# Side-chain swaps in a minibinder against an HD phosphohydrolase

The target is a metal-dependent HD superfamily phosphohydrolase from Bacteroidota.

Target sequence: MIKQKFLNLIRKYSSNEDYNLECWIEIEDNYLSKSRHYHNLEHLDNMISELSKIQSEVNDLDCLLFAIYYHDIIYKPTKSDNEHQSALRFENRIAKTSFNKLSKCIAQIEATKEHKLSDDNDTNILLDLDLSVLGKSTEEYKKYSENIRKEYRIYPDFMYKKGRKKVLKSILELDSIYKTDYFKQLYEKQAKKNLTLELNQFLKAKPK

Starting minibinder: MSNMIIIAIKEYITGEDDDDDPEDKATPEQVHADNLLHVAYIKRRLAETDDEEEIDLLLDLLELVQNAL

All structures and binding outcomes here are computed predictions, untested by experiment.

## 1. H38I

Consider H38I, in the binder's second helix, where histidine rests against target M159. Relative to the starting design, predicted affinity is raised. Isoleucine reaches target F158 as well as M159, and the extra nonpolar contact may help in this setting. The variant becomes the parent, the best design so far and the base for further swaps.

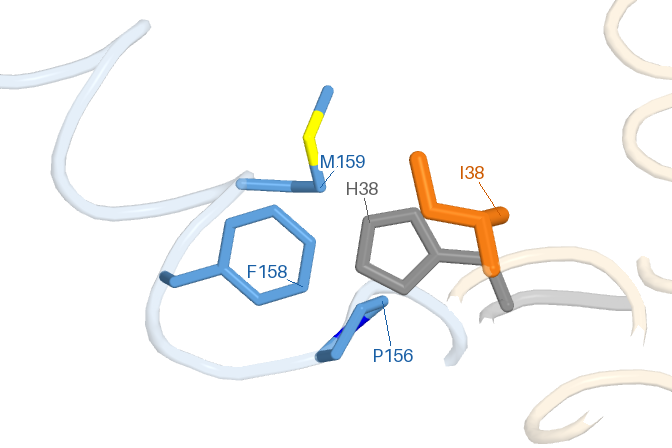
H38I beside target P156, F158 and M159, with the old side chain gray, the new one orange and target residues blue. Here and below, any dashes link polar atoms that lie close in one sampled model; the text follows the consensus of the predictions, so the two can differ.

## 2. I6F

In the binder's first helix, I6 touches target T78, K79, S80 and Y155. Predicted binding by the I6F variant surpasses that of the parent. Phenylalanine spans the target's P77–S80 loop segment and meets Y152, with which it also forms a backbone hydrogen bond. The broad ring probably covers this surface more fully. The swap is carried forward.

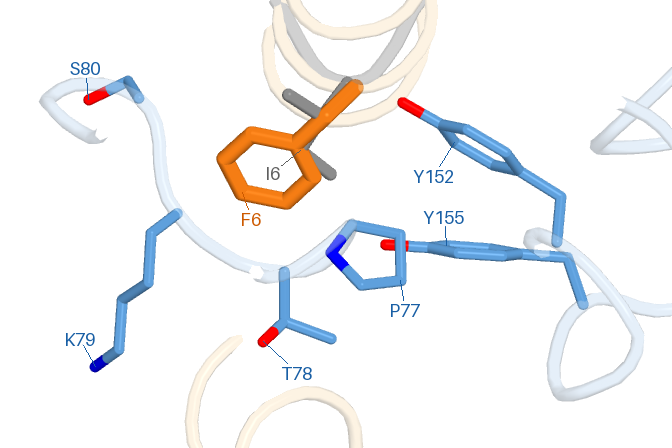
I6F with target P77–S80, Y152 and Y155.

## 3. L57Y

L57, in the binder's third helix, lies against target K76, P77, T78 and I154. The computed change in binding for L57Y is negligible. Tyrosine keeps all these partners except T78, so its ring seems an adequate substitute for leucine. The parent stays.

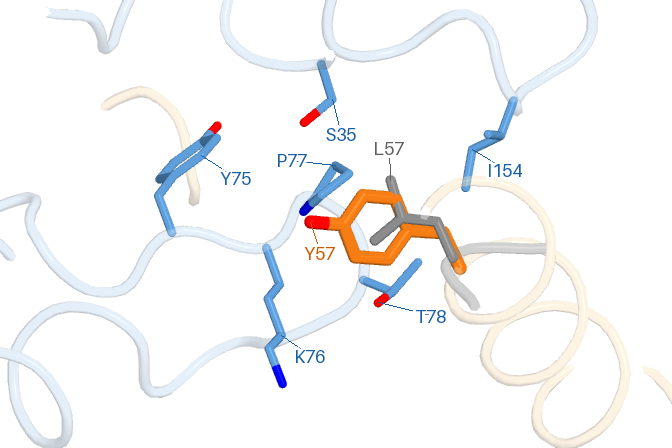
L57Y among target K76, P77, T78 and I154.

## 4. Y41F

Consider Y41F, in the second helix, where tyrosine covers target I154, Y155 and P156 and hydrogen-bonds to the R153 backbone. Predicted affinity is neither raised nor lowered. Phenylalanine retains only the Y155 and P156 contacts, suggesting that the hydroxyl contributes little. The swap is not kept.

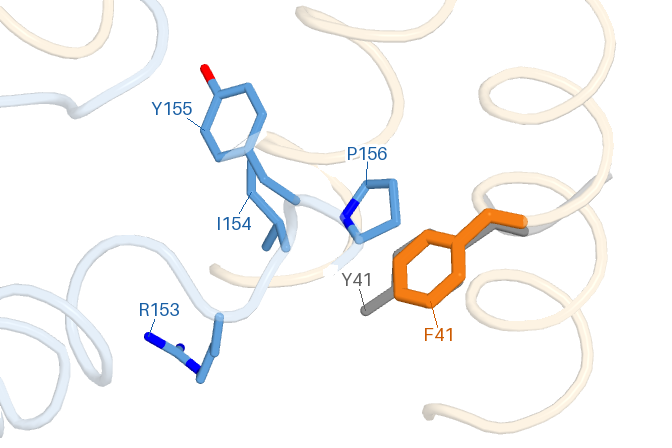
Y41F against target R153–P156.

## 5. I38H

I38H restores histidine where isoleucine touches target F158 and M159. Modelled binding resembles that of the parent. Histidine now meets target Y155, P156 and M159, which may compensate for losing F158. Isoleucine's earlier advantage thus appears to depend on context, since it is not evident with F6 present. The parent retains I38.

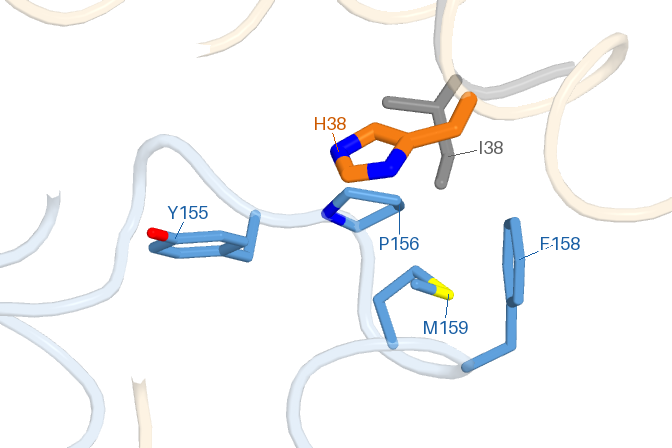
I38H near target Y155, P156, F158 and M159.

## 6. S2M

S2, in the binder's opening loop, hydrogen-bonds to target H39 and Y75, touches I148 and makes a backbone hydrogen bond with Y152. For S2M, the predicted change in binding is essentially nil. Methionine merely leans on target H39, and the contacts do not explain why the lost bonds cost so little. Serine stays.

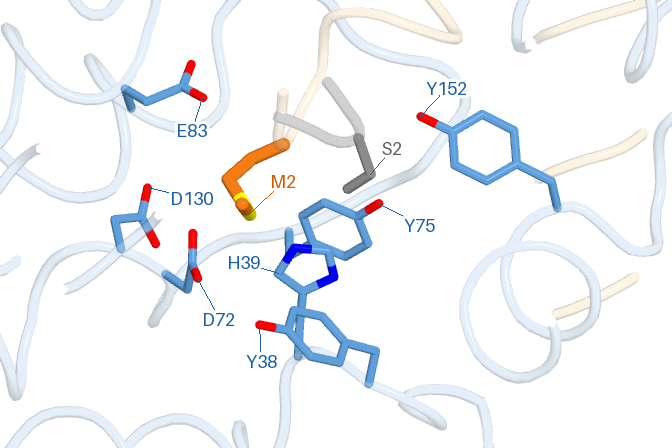
S2M with target H39, Y75 and Y152.

## 7. D60L

Consider D60L, which replaces a third-helix aspartate that hydrogen-bonds to target T78 and forms a salt bridge with K79. Relative to the parent, expected affinity is lowered. Leucine only grazes T78, and the bridge from binder D56 to target K76 also disappears. This polar, lysine-bearing loop probably prefers a carboxylate to a hydrocarbon. The swap is dropped.

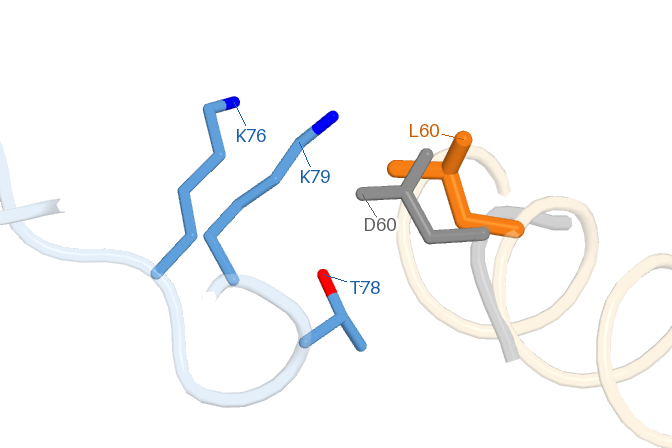
D60L facing target K76, T78 and K79.

## 8. N3L

Binder N3, in the opening loop, hydrogen-bonds to target E83. Predicted binding by the N3L variant matches that of the parent. Leucine settles against target S80 and K113 instead, apparently an even exchange. Asparagine remains.

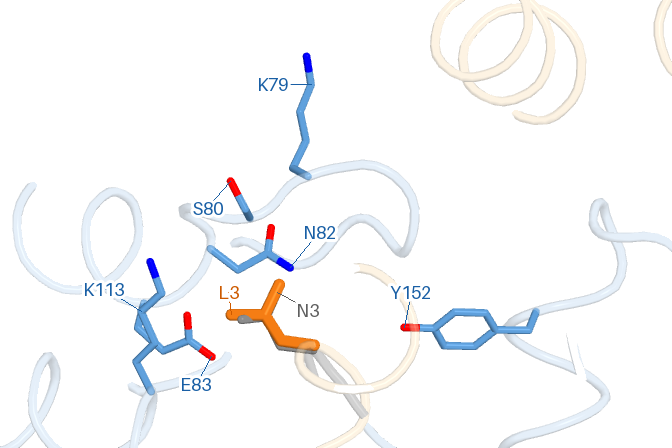
N3L near target S80, E83 and K113.

## 9. I9W

I9, in the first helix, sits among target Y152, Y155 and M159. The computed effect of I9W is a decrease in binding. Tryptophan keeps the latter two contacts but loses Y152. Its neighbors suffer too: binder I5 parts from target V167, and binder F6 loses target P77 and the backbone bond with Y152. The bulky indole probably disturbs the seating of the helix. The parent keeps I9.

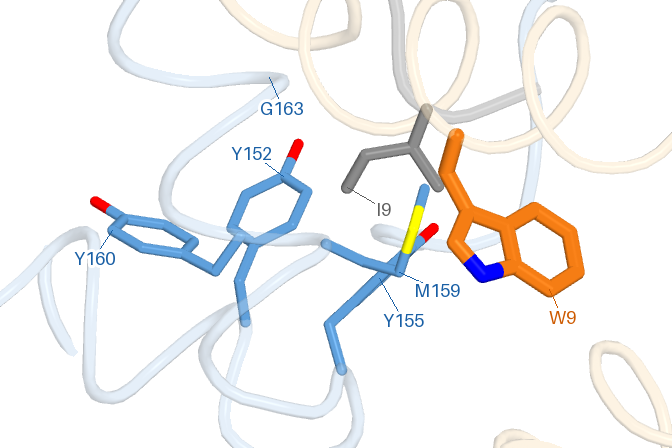
I9W among target Y152, Y155 and M159.

## 10. Y41E/L61F

Consider Y41E/L61F. Binder Y41 lies along target R153–P156, while L61, in the third helix, touches target I154 and Y155. Predicted affinity stays level with the parent's. Glutamate finds no lasting partner, but F61 extends over target I154, Y155, P156 and M159. One ring may make up for the loss of the other, though the effects cannot be separated. Neither swap is kept.

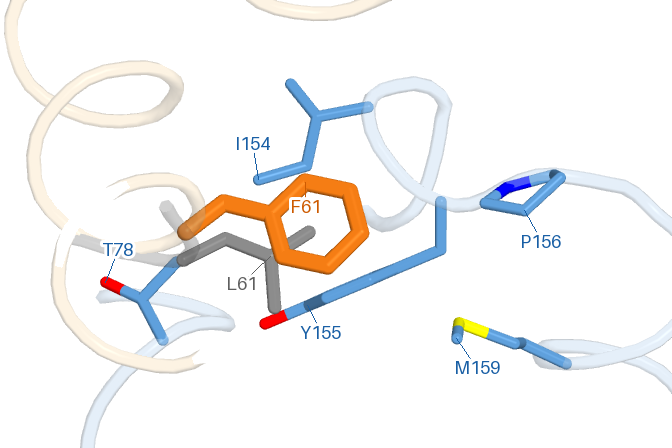
L61F beside target I154, Y155, P156 and M159.

## 11. E11H

E11, in the first helix, forms a salt bridge with target K166. Modelled binding by the E11H variant resembles that of the parent. Histidine makes no persistent contact, so the bridge seems dispensable, perhaps because the binder's acidic loop also serves that lysine. The parent is unchanged.

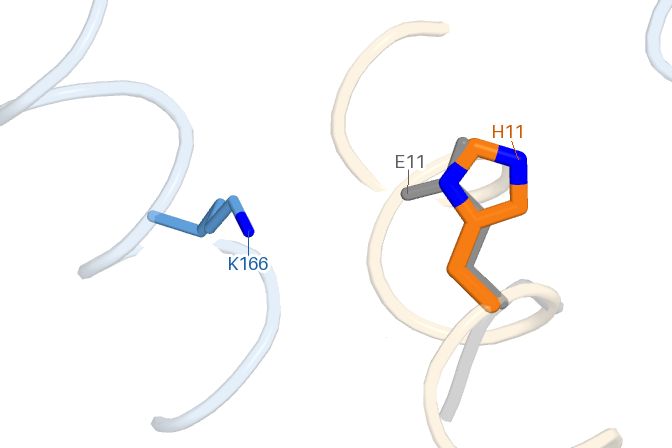
E11H opposite target K166.

## 12. D60E

D60E lengthens the binder acid that engages target T78 and K79. The predicted change in binding is negligible. Glutamate preserves the T78 hydrogen bond and pairs with target K76, which loses its bridge to binder D56. Set beside D60L, this suggests that the carboxylate matters more than its exact reach. Aspartate stays.

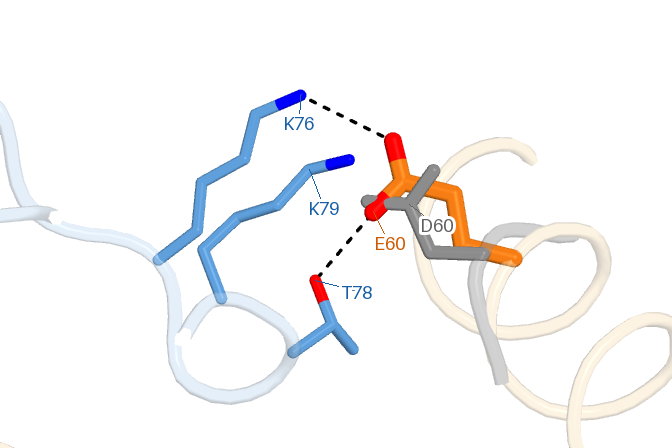
D60E with target K76, T78 and K79.

## 13. I9Q/I38R

Consider I9Q/I38R. Both binder isoleucines touch target M159; I9 also meets target Y152 and Y155, and I38 meets target F158. Predicted affinity falls far below the parent's. Glutamine gains a hydrogen bond to the M159 backbone but loses Y152, and arginine touches only M159. Binder F6 also lets go of target Y152. Stripping water from polar groups to place them on a nonpolar patch is probably costly, although neither swap can be blamed alone. Both are discarded.

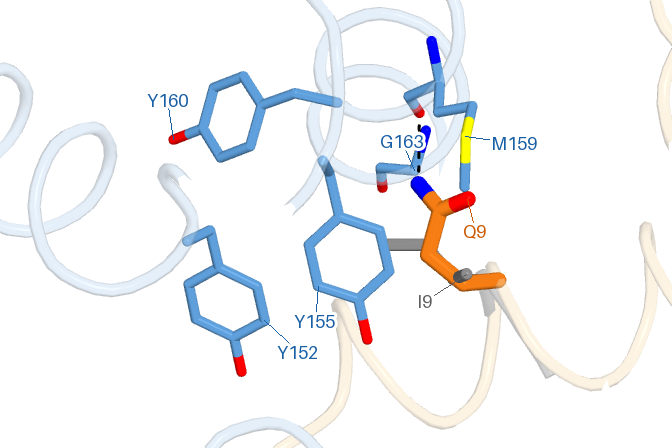
I9Q beside target Y152, Y155 and M159.

## 14. E53D

E53, in the third helix, hydrogen-bonds to target S33 and S35. Computed binding by the E53D variant is much like the parent's. The shorter aspartate holds no stable contact, so these bonds may be worth little more than bonds to water. Glutamate is retained.

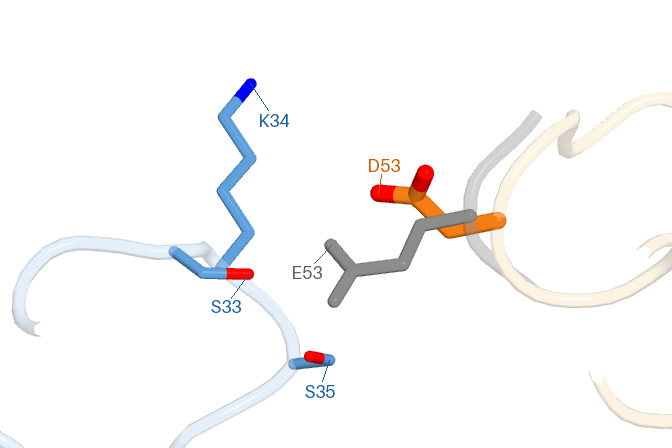
E53D near target S33, K34 and S35.

## 15. Y41F/L61S

Binder Y41 and L61 share target I154 and Y155, and the tyrosine also engages P156 and the R153 backbone. The computed effect of Y41F/L61S is an increase in binding. F41 gives up the backbone bond but still covers target I154–P156, while S61 hydrogen-bonds to target Y155. Binder L37 and I38 gain contacts with target F158 and P156, respectively.

Because Y41F alone is neutral in the same parent, the gain probably requires serine, either by itself or together with phenylalanine. A small hydroxyl-bearing residue may suit the polar tip of the target's tyrosine. Both swaps enter the parent.

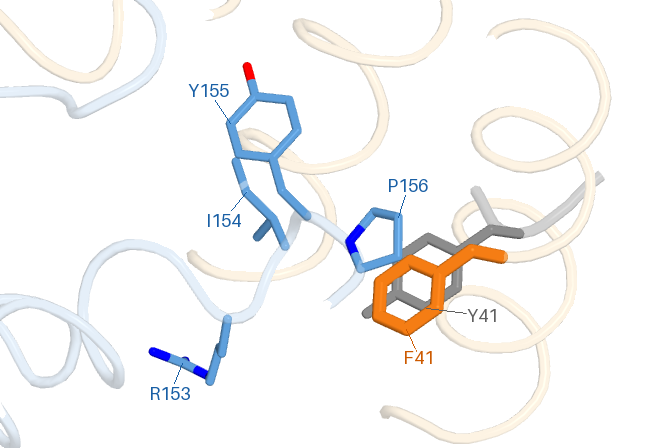
Y41F alongside target R153, I154, Y155 and P156.

## 16. I13F

Consider I13F, at a first-helix position that only brushes target M159. Relative to the new parent, predicted affinity is lowered. Phenylalanine finds no regular partner on the target, and so small a change in contacts leaves the decline unexplained. Isoleucine stays.

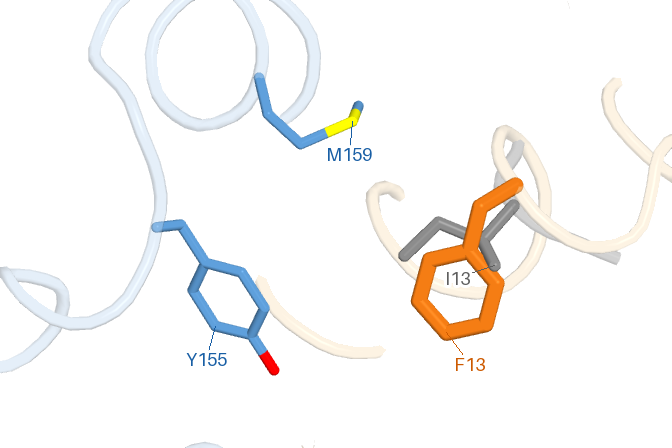
I13F near target Y155 and M159.

## 17. I5A/I38A

I5, in the first helix, nestles among target Y152, Y160, G163, R164 and V167, while binder I38 covers target P156, F158 and M159. Predicted binding by the I5A/I38A variant trails that of the parent. A5 keeps only Y152, and A38 only M159. Methyl groups probably leave too much surface uncovered, though each swap's share is unknown. Neither is carried forward.

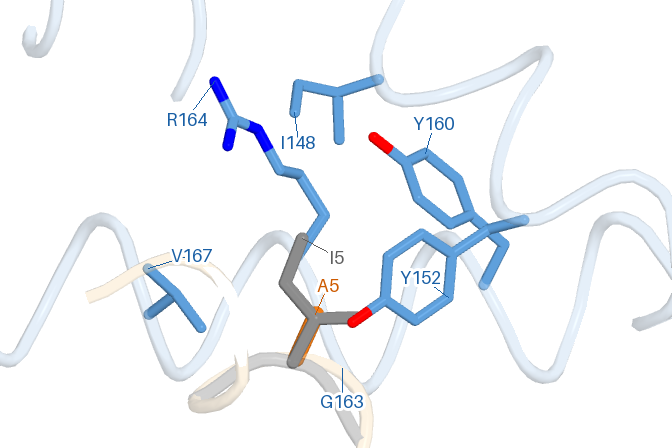
I5A among target Y152, Y160, G163, R164 and V167.

## 18. L57Y

L57Y returns in the parent carrying F41 and S61, where leucine still touches target K76, P77, T78 and I154. The modelled change in binding is negligible. Tyrosine keeps these partners while some first-helix contacts lapse, and the larger side chain again seems to offer no net benefit. Leucine remains.

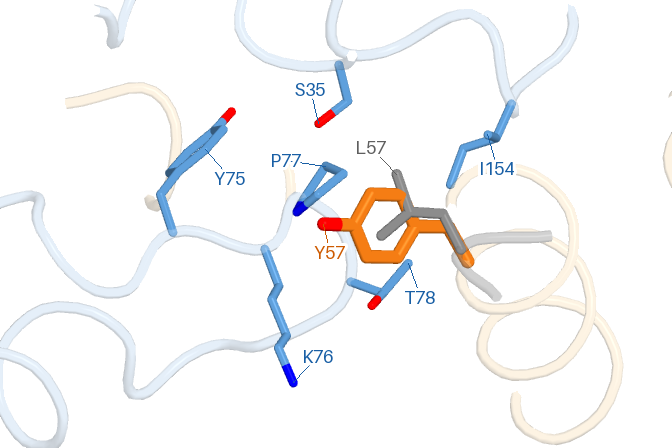
L57Y against target K76–T78 and I154.

## What the target wants from a binder

The best design is variant 15, which carries I6F/H38I/Y41F/L61S and is predicted to bind far better than the start, with a confidently modelled interface.

Final sequence: MSNMIFIAIKEYITGEDDDDDPEDKATPEQVHADNLLIVAFIKRRLAETDDEEEIDLLLDSLELVQNAL

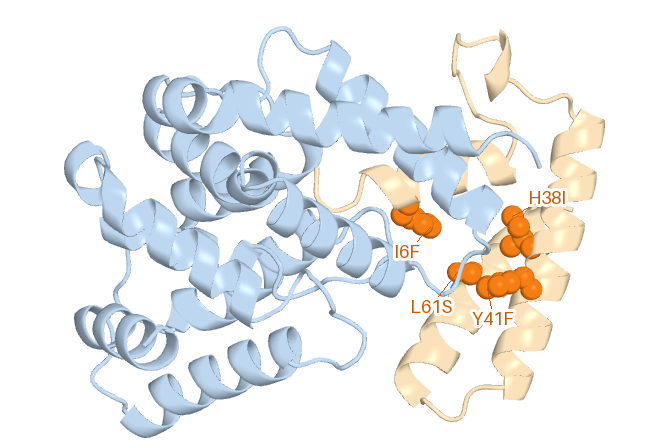
The final complex, with the target pale blue, the binder pale orange and the side chains from I6F/H38I/Y41F/L61S as orange spheres.

The predictions favor a nonpolar core laid over the target's Y152–V167 stretch. Binder positions 5, 9 and 38 supply it with isoleucines, although histidine can serve at 38. Phenylalanine at binder position 6 covers the target's P77–S80 loop, and phenylalanine at 41, paired with serine at 61, suits target I154–P156. Beside target K76–K79, the models accept leucine or tyrosine at binder position 57 and prefer an acid of either length at 60. The polar contacts of binder positions 2, 3, 11 and 53 appear individually dispensable.

The predictions disfavor tryptophan at binder position 9, phenylalanine at 13, leucine at 60 and trimming 5 and 38 together to alanine. Above all, they argue against placing polar or charged side chains at 9 and 38 together, where the binder meets the nonpolar surface around target M159.